User: The target is a NifU domain protein, possibly a thioredoxin, from Campylobacter avium: MIPFSDEELVEPVKNTLAKQLHILERDGGGLEFLGVKQGVVYVRLTGACKSCVASETTLKHSLQRQLRIDIHPDLSIVNLSGGKDEFERL

The starting antibody Fv is: VH: QVQLVQSGAEVRKPGASTKVSCKASGYTFTDYYMHWVRQAPGQGLEWMGIINPKDGRTTYAQKLQGRVTMTRDTSTSTVYMELSSLRSEDTAVYYCARLIDTPRGSTWVFAYWGQGTLVTVSS VL: QSVLTQPSSVSGTPGQRVTISCSGSSSNIGNSYVNWYQQLPGTAPKLLIYGNNKRPSGVPDRFSGSKSGTSASLAISGLQSEDEADYYCAAIDFSQSSLVFGGGTKLTVL

Structure prediction before any mutation:
């Protein structure tokens, strides 16, 4: 059970992702935070890593691990290549 | 009006269990999480855990994990907190608390409190 | 020991402004909203401030809250004798998946 609402999760998620962004940027990658819905963190991965499937999978799992360490073990992360428009349709 | 009415004071011996009830009225019982908070005599507030009355799922404070069980009965709009293997340091007033009415989904803001239940653990 | 640090007591005279501090960390106040509870002797706590600085209905506007970084403050202006109570700050601590309280501050009105 995640005992936090989506609204309560926004700030801690943004802070954890911001810490990881420095690492992504050194490797030519980028990240756009889209939102949180029902305990799932939605992002759009951008930059050099978006066309590299193995690298994208590794980065997604690393972000998810850090979210689970910092905030809650039941959090998950999803990359939405369609970005904000795709997130709003969820 | 939202009301939370708790069961009466209890005296227990070390090693026993206690089960405190909190009957809710004045709102849709399953729409709001319920929390339990305790306060030892002359001490501050300590959060114990949260229950979702819709499905019965819980999260407990780490220091109480394994000794606390929270349940609910939707037919009577009542939540229960049971604490086992009681010690003298468990002597406290136990409160149930319901979150604030808000479209913002604040699940950790306690706007409504029960009257409190004193549980005394002594030999 | 409480996770959030408050002074154990503060005092003031009627009409004065007093403040109560609350110090936490990046895992709690730095990542979440701060709430304040008032507890009159022999009673259950009462929500005084939520969302750092918002007052629920029925709480006078002489009570105000603020937050900066990992610290929060409750201010009481126009101090009155009925303000004599214990005051607790609270915030979500994500590292513990819990709510944490300050140790409480006893306000004495002289």
């Amino acid at each position: 059970m995640i005992p936090f609402s989506d609204e309560e999760l926004v700030e801690p998620v943004k802070n954890t992702l911001a810490k990881q962004l420095h690492i992504l940027e050194r490797d030519g990658g980028g990240l756009e935070f889209l939102g949180v819905k029902q305990g799932v963190v939605y992002v759009r991965l951008t930059g050099a890593c978006k066309s590299c499937v193995a690298s994208e999978t590794t980065l997604k799992h690393s972000l998810q691990r850090q979210l689970r360490i910092d905030i809650h073990p039941d959090l998950s992360i999803v990359n939405l290549s369609g970005g904000k428009d795709e997130f709003e349709r969820l | 009006q939202v009301q939370l009415v708790q069961s009466g004071a209890e005296v227990r011996k070390p090693g026993a269990s206690t089960k405190v009830s909190c009957k809710a009225s004045g709102y849709t019982f399953t729409d709001y999480y319920m929390h339990w908070v305790r306060q030892a005599p002359g001490q501050g507030l300590e959060w114990m855990g949260i229950i979702n009355p819709k499905d019965g799922r819980t999260t407990y404070a780490q220091k109480l994990q394994g000794r606390v069980t929270m349940t609910r009965d939707t037919s009577t709009s009542t939540v229960y907190m049971e604490l086992s293997s009681l010690r003298s340091e468990d002597t406290a007033v136990y409160y149930c608390a319901r979150l604030i009415d808000t479209p913002r989904g604040s699940t950790w803001v306690f706007a409504y409190w029960g009257q409190g239940t004193l549980v005394t653990v002594s030999s | 020991q409480s996770v959030l640090t408050q002074p154990s007591s503060v005092s003031g005279t009627p009409g004065q402004r007093v403040t109560i501090s609350c110090s936490g960390s990046s895992s709690n106040i730095g990542n979440s909203y701060v709430n304040w509870y008032q507890q009159l002797p022999g009673t259950a706590p009462k929500l005084l401030i939520y969302g750092n600085n918002k007052r629920p209905s029925g709480v006078p506007d002489r009570f105000s809250g603020s937050k900066s970084g990992t610290s929060a403050s409750l201010a009481i202006s126009g101090l009155q004798s009925e303000d004599e109570a214990d005051y607790y700050c609270a915030a979500i601590d994500f590292s513990q998946s819990s709510l944490v309280f300050g140790g409480g501050t006893k306000l004495t009105v002289l």

Where do they meet?

Reply: At the target's N-terminal loop (Met1 to Ser5), the helix bearing Glu7, Glu8, Glu11, Pro12 and Asn15, and a patch around Ile71. Binder residues carry H: or L: and are numbered sequentially along each chain; unprefixed residues are the target's. All structures and outcomes here are computed, not measured.

User: What does H:Thr58Val/L:Phe94Asn do?

Reply: H:Thr58 grazes Met1, while L:Phe94, in CDR-L3, packs against Phe4, Pro12 and Ile71. The modelled interaction gets much weaker, and no reliable pose emerges. Asparagine probably cannot cover that hydrophobic patch, though the mutations aren't separated.

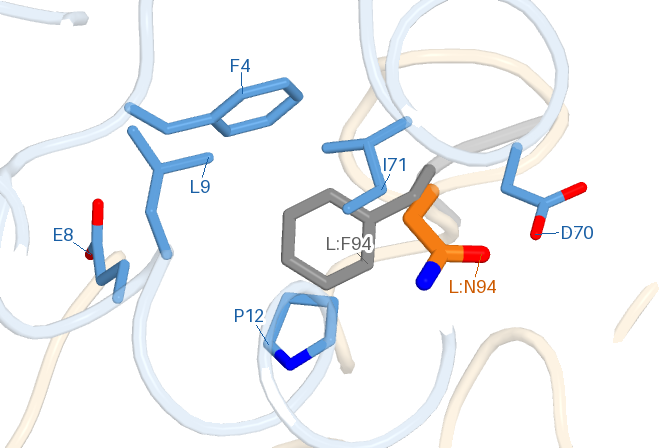
L:Phe94Asn on the parent's pose near Phe4, Pro12 and Ile71, with the old side chain gray, the new orange and the target blue. Throughout, dashed lines are the polar contacts of just the one model drawn; the description keeps to bonds found in a majority of the models.

User: And H:Ser106His/L:Ser97Trp?

Reply: H:Ser106 brushes Glu8; L:Ser97 brushes Phe4, Ile71 and His72. The pair is predicted to be harmless, but no better, so the parent stays. Tryptophan hydrogen-bonds to Ile71's backbone and lies against His72 and Pro73, while histidine stays peripheral. Both sites seem to have room.

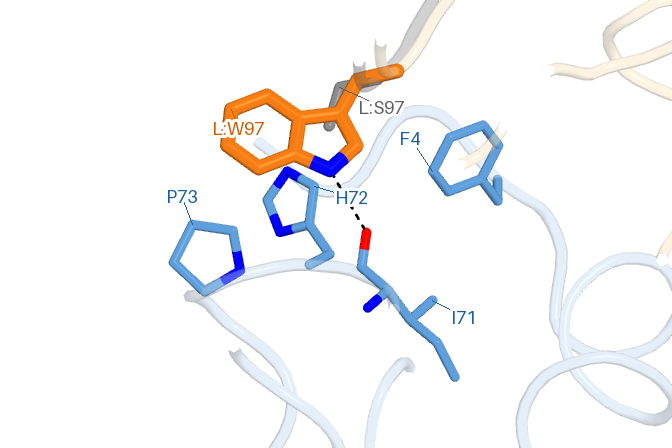
L:Ser97Trp with Phe4, Ile71, His72 and Pro73.

User: What about L:Asn31Ser/L:Phe94Leu?

Reply: L:Asn31, in CDR-L1, rests on Pro12 and hydrogen-bonds to Asn15; L:Phe94 covers the hydrophobic patch. The variant comes out far behind in the prediction, without a dependable pose. Leucine is hydrophobic too, so the ring's size and shape may matter.

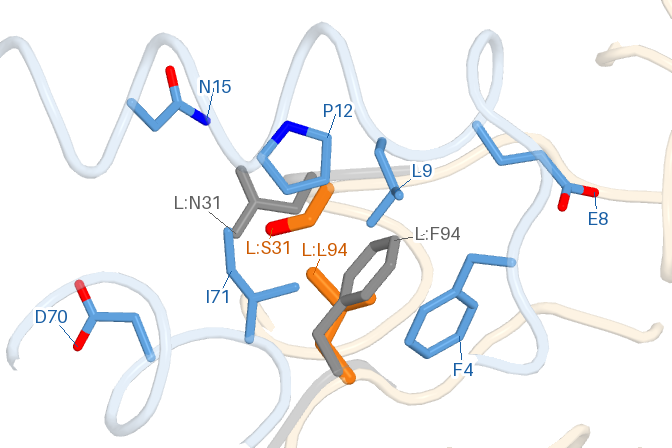
L:Phe94Leu and L:Asn31Ser with Phe4, Pro12, Asn15 and Ile71.

User: How does L:Asn31Leu/L:Leu99Phe fare?

Reply: L:Asn31 has those same contacts, and L:Leu99 has no steady partner. The modelled interaction gets stronger, making this the parent. L:Leu31 packs along Glu11, Pro12 and Asn15, and L:Phe99 reaches Pro3 and Phe4. H:Trp108 leaves those two for a hydrogen bond to Glu8, and H:Thr59 bonds to Met1's backbone. Better nonpolar coverage is a plausible cause.

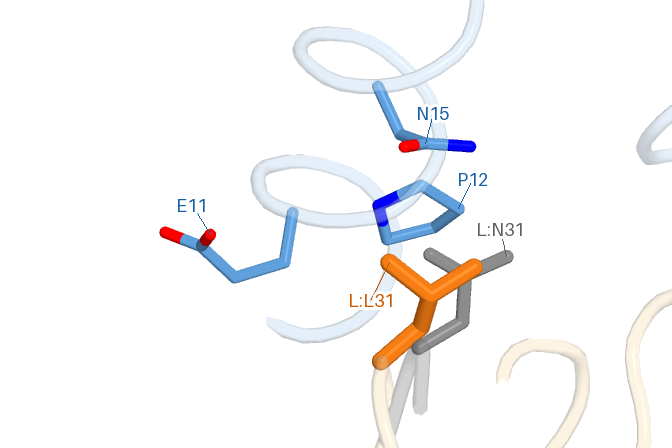
L:Asn31Leu with Glu11, Pro12 and Asn15.

User: What happens with H:Thr58Tyr/H:Trp108Asn?

Reply: H:Thr58 skims Met1, and H:Trp108, in CDR-H3, now bonds to Glu8. Together the mutations are predicted to be helpful, and both are kept. Tyrosine still only skims Met1; asparagine bonds to Glu8 through its backbone. A small polar residue may suit this acidic neighbor, but the contacts don't settle it.

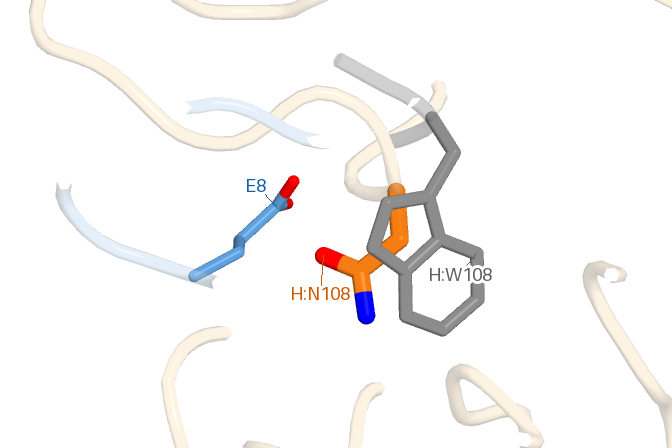
H:Trp108Asn with Glu8.

User: And H:Arg57Phe/H:Arg104Tyr?

Reply: H:Arg57 lies against Met1, and H:Arg104 grazes Glu7. This is predicted to be very harmful. The rings keep similar contacts, but H:Thr59 loses its bond to Met1. Removing two positive charges near an acidic surface may be the cost.

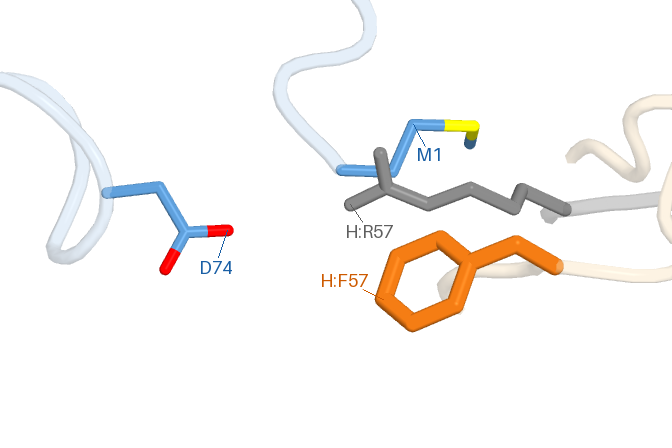
H:Arg57Phe with Met1 and Asp74.

User: What about H:Asn108Trp/L:Ser97Ala?

Reply: Both parent residues make hydrogen bonds, H:Asn108 to Glu8 and L:Ser97 to Ile71's backbone. The variant comes out behind in the prediction. Tryptophan still bonds to Glu8, but alanine gives up the Ile71 bond and adds little packing. That loss or the returning bulk could be responsible.

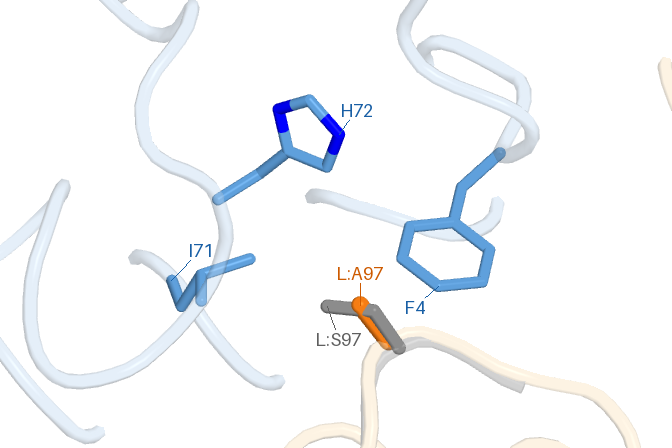
L:Ser97Ala with Phe4, Ile71 and His72.

User: What does H:Tyr58Ser/H:Ser106Arg do?

Reply: H:Tyr58 lightly touches Met1, as H:Ser106 does Ser5 and Glu8. The modelled interaction gets much weaker. The pose shifts, leaving arginine grazing Glu7. H:Tyr33 gains contacts with Ile2 and Pro3, but the bonds to Met1 and Ile71 disappear. Which mutation moves the binder is unclear.

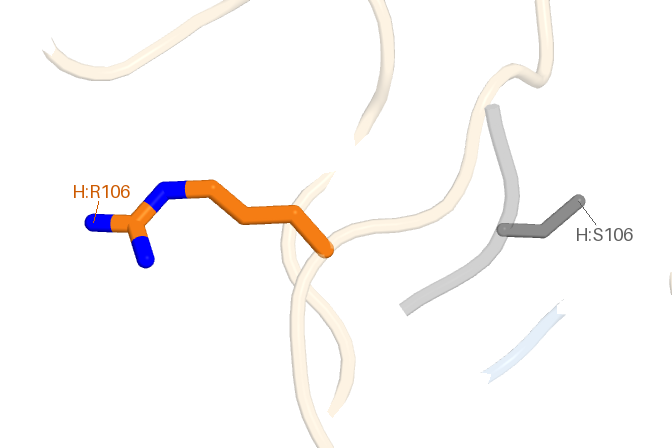
H:Ser106Arg, with the parent laid onto the new pose.

User: And H:Thr107Pro/L:Ser98Ala?

Reply: H:Thr107 hydrogen-bonds to Pro3's backbone and to Glu8, using both its side chain and backbone; L:Ser98 brushes Phe4. The prediction puts this far behind, with no trustworthy pose. Proline has neither a hydroxyl nor a backbone NH, so it probably dismantles that network.

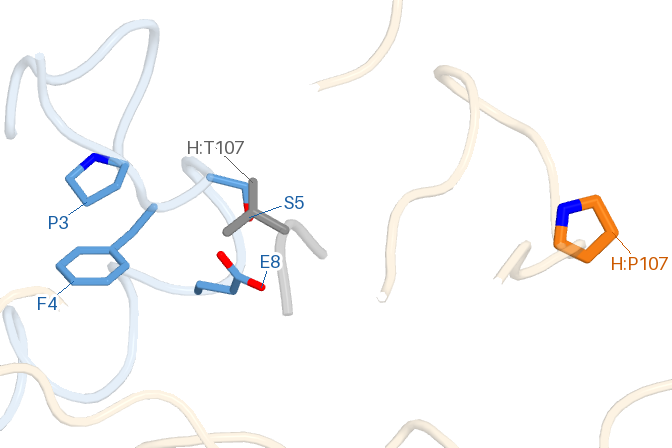
H:Thr107Pro on the parent's pose, with Pro3, Phe4, Ser5 and Glu8.

User: How about H:Gly105Tyr/L:Ser98Thr?

Reply: H:Gly105 bonds through its backbone to Ser5, and L:Ser98 brushes Phe4. The modelled interaction holds level, so neither is kept. Threonine sits much as serine does. Tyrosine loses the Ser5 bond and skims Glu7 and Glu8, while L:Tyr33 gains packing on Glu7, perhaps compensating.

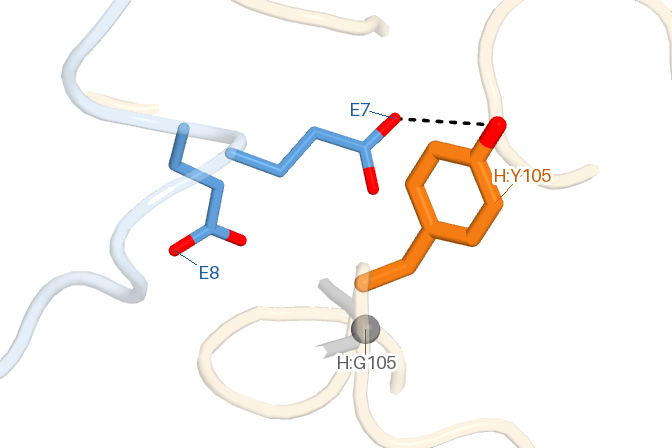
H:Gly105Tyr with Glu7 and Glu8.

User: What happens with H:Tyr58Phe/L:Phe99Leu?

Reply: H:Tyr58 grazes Met1, and L:Phe99 covers Pro3 and Phe4. The pair is predicted to be harmful. Leucine hardly reaches Phe4, suggesting the ring fills useful space. H:Arg57 and H:Thr59 also let go of Met1, so the missing tyrosine hydroxyl may matter indirectly.

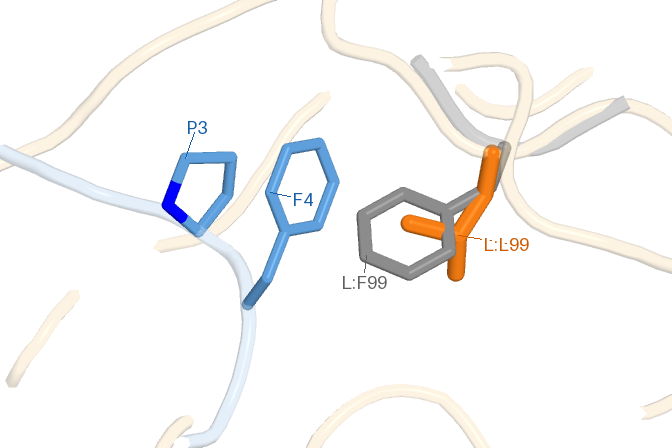
L:Phe99Leu with Pro3 and Phe4.

User: And L:Ile92Leu/L:Phe94Gln?

Reply: L:Ile92 packs against Phe4 and Glu8, and L:Phe94 against Phe4 and Pro12. The modelled interaction gets far weaker, and the pose becomes uncertain. Three different replacements of L:Phe94 now share this result, which implicates the ring, although each has a companion mutation.

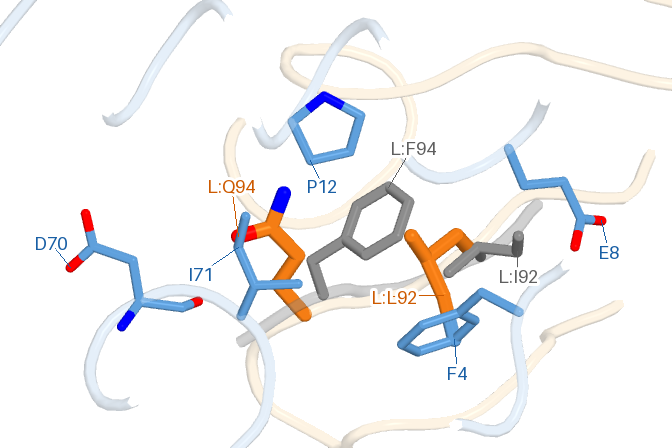
L:Phe94Gln and L:Ile92Leu with Phe4, Glu8, Pro12 and Ile71.

User: What about H:Leu99Gln/L:Ser98Ala?

Reply: H:Leu99, in CDR-H3, has no steady target contact, and L:Ser98 just reaches Phe4. This comes out ahead in the prediction and becomes the parent. Glutamine finds no partner and alanine still just reaches Phe4, so contacts don't explain the gain. Alanine's acceptance here points to proline as the problem in their earlier pairing.

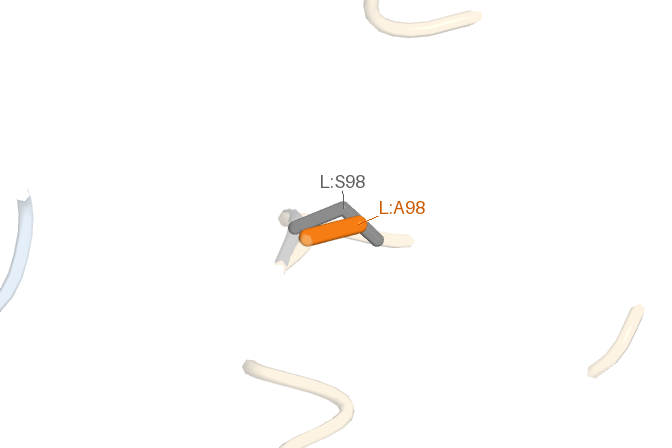
A close-up of L:Ser98Ala.

User: How does H:Tyr33Trp/L:Ser97Tyr fare?

Reply: H:Tyr33, in CDR-H1, now only brushes Met1 and Pro3; L:Ser97 bonds to Ile71's backbone. The prediction is essentially unchanged, and the parent stays. Tryptophan packs on Met1 and Pro3, but H:Ile50 loses Pro3. Tyrosine trades the hydrogen bond for packing against Ile71, His72 and Pro73. Gains and losses seem to cancel.

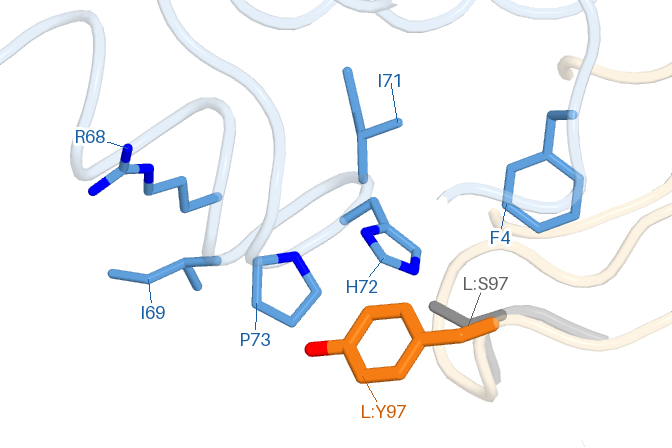
L:Ser97Tyr with Ile71, His72 and Pro73.

User: And H:Ser106Lys/L:Leu31Ser?

Reply: H:Ser106 skims Ser5 and Glu8, while L:Leu31 rests on Pro12 and Asn15. The swap is predicted to be harmless, with no gain to carry forward. Serine loosens the helix contact, but lysine's backbone bonds to Ser5. H:Asn108 takes over bonds to Pro3 and Glu8 from H:Thr107, so the loop apparently adapts. Serine's tolerance here further implicates L:Phe94Leu in the earlier trial.

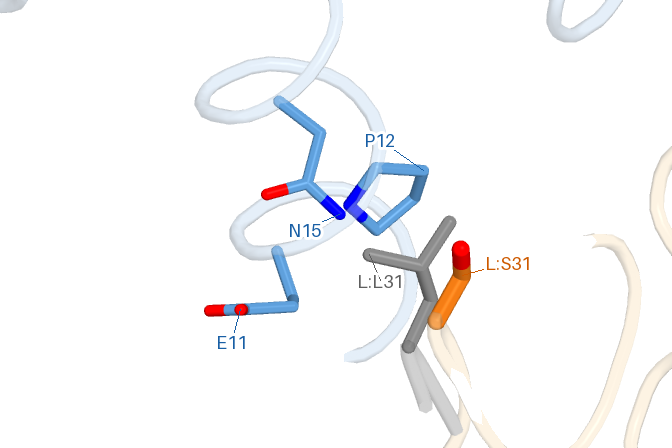
L:Leu31Ser with Glu11, Pro12 and Asn15.

User: What does H:Tyr58Asp/L:Ile92His do?

Reply: H:Tyr58 grazes Met1, and L:Ile92 packs against Phe4 and Glu8. The variant falls far behind in the prediction. Aspartate loses Met1, and histidine keeps only Phe4. H:Arg57 gains a salt bridge to Asp74, but H:Thr59 and H:Arg104 lose their contacts. Added negative charge or a poorer fit at L:92 could explain it.

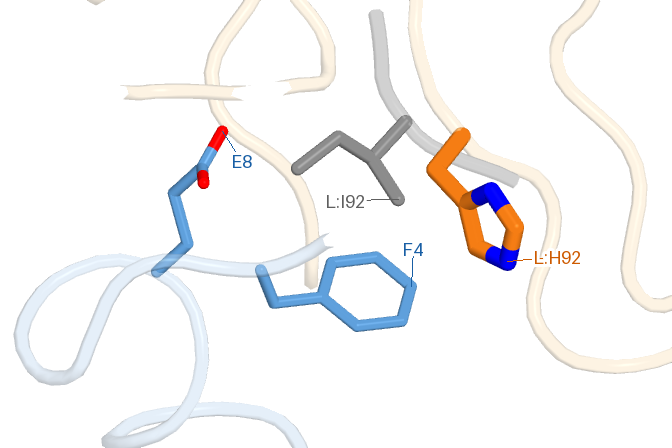
L:Ile92His with Phe4 and Glu8.

User: Which design is best overall?

Reply: The one carrying H:Thr58Tyr/H:Leu99Gln/H:Trp108Asn and L:Asn31Leu/L:Ser98Ala/L:Leu99Phe. It comes out far ahead of the start in the prediction, with a confidently modelled interface: VH: QVQLVQSGAEVRKPGASTKVSCKASGYTFTDYYMHWVRQAPGQGLEWMGIINPKDGRYTYAQKLQGRVTMTRDTSTSTVYMELSSLRSEDTAVYYCARQIDTPRGSTNVFAYWGQGTLVTVSS VL: QSVLTQPSSVSGTPGQRVTISCSGSSSNIGLSYVNWYQQLPGTAPKLLIYGNNKRPSGVPDRFSGSKSGTSASLAISGLQSEDEADYYCAAIDFSQSAFVFGGGTKLTVL

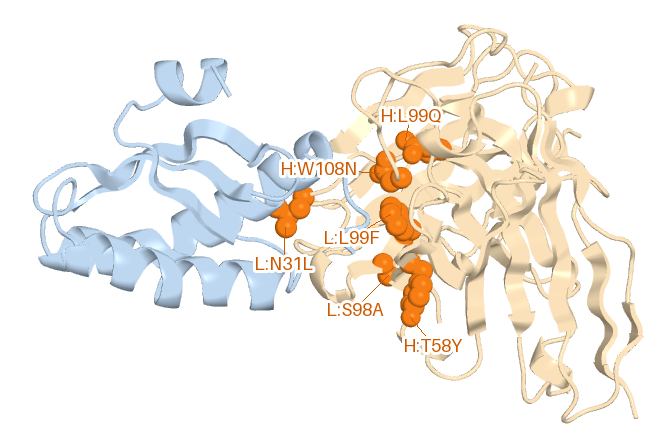
The final complex, with the target pale blue, the binder pale orange and changed side chains as orange spheres.

User: So what does this target want from a binder?

Reply: The predictions favor hydrophobic cover over Pro3, Phe4 and Pro12: aromatic rings at L:94 and L:99, isoleucine at L:92, and leucine at L:31, though serine can be tolerated there. They favor hydrogen bonding to Glu8 and Pro3's backbone from H:Thr107, with a compact, polar H:Asn108 beside it. H:Ile50, H:Arg57 and H:Thr59 hold the N-terminus, and tyrosine is preferred at H:58 despite its slight contact. L:97 suits a hydrogen-bonding or aromatic side chain.

They argue against replacing L:Phe94, putting proline at H:107, or removing both CDR arginines, H:Arg57 and H:Arg104. Since every trial pairs two mutations, these preferences for single positions remain inferences.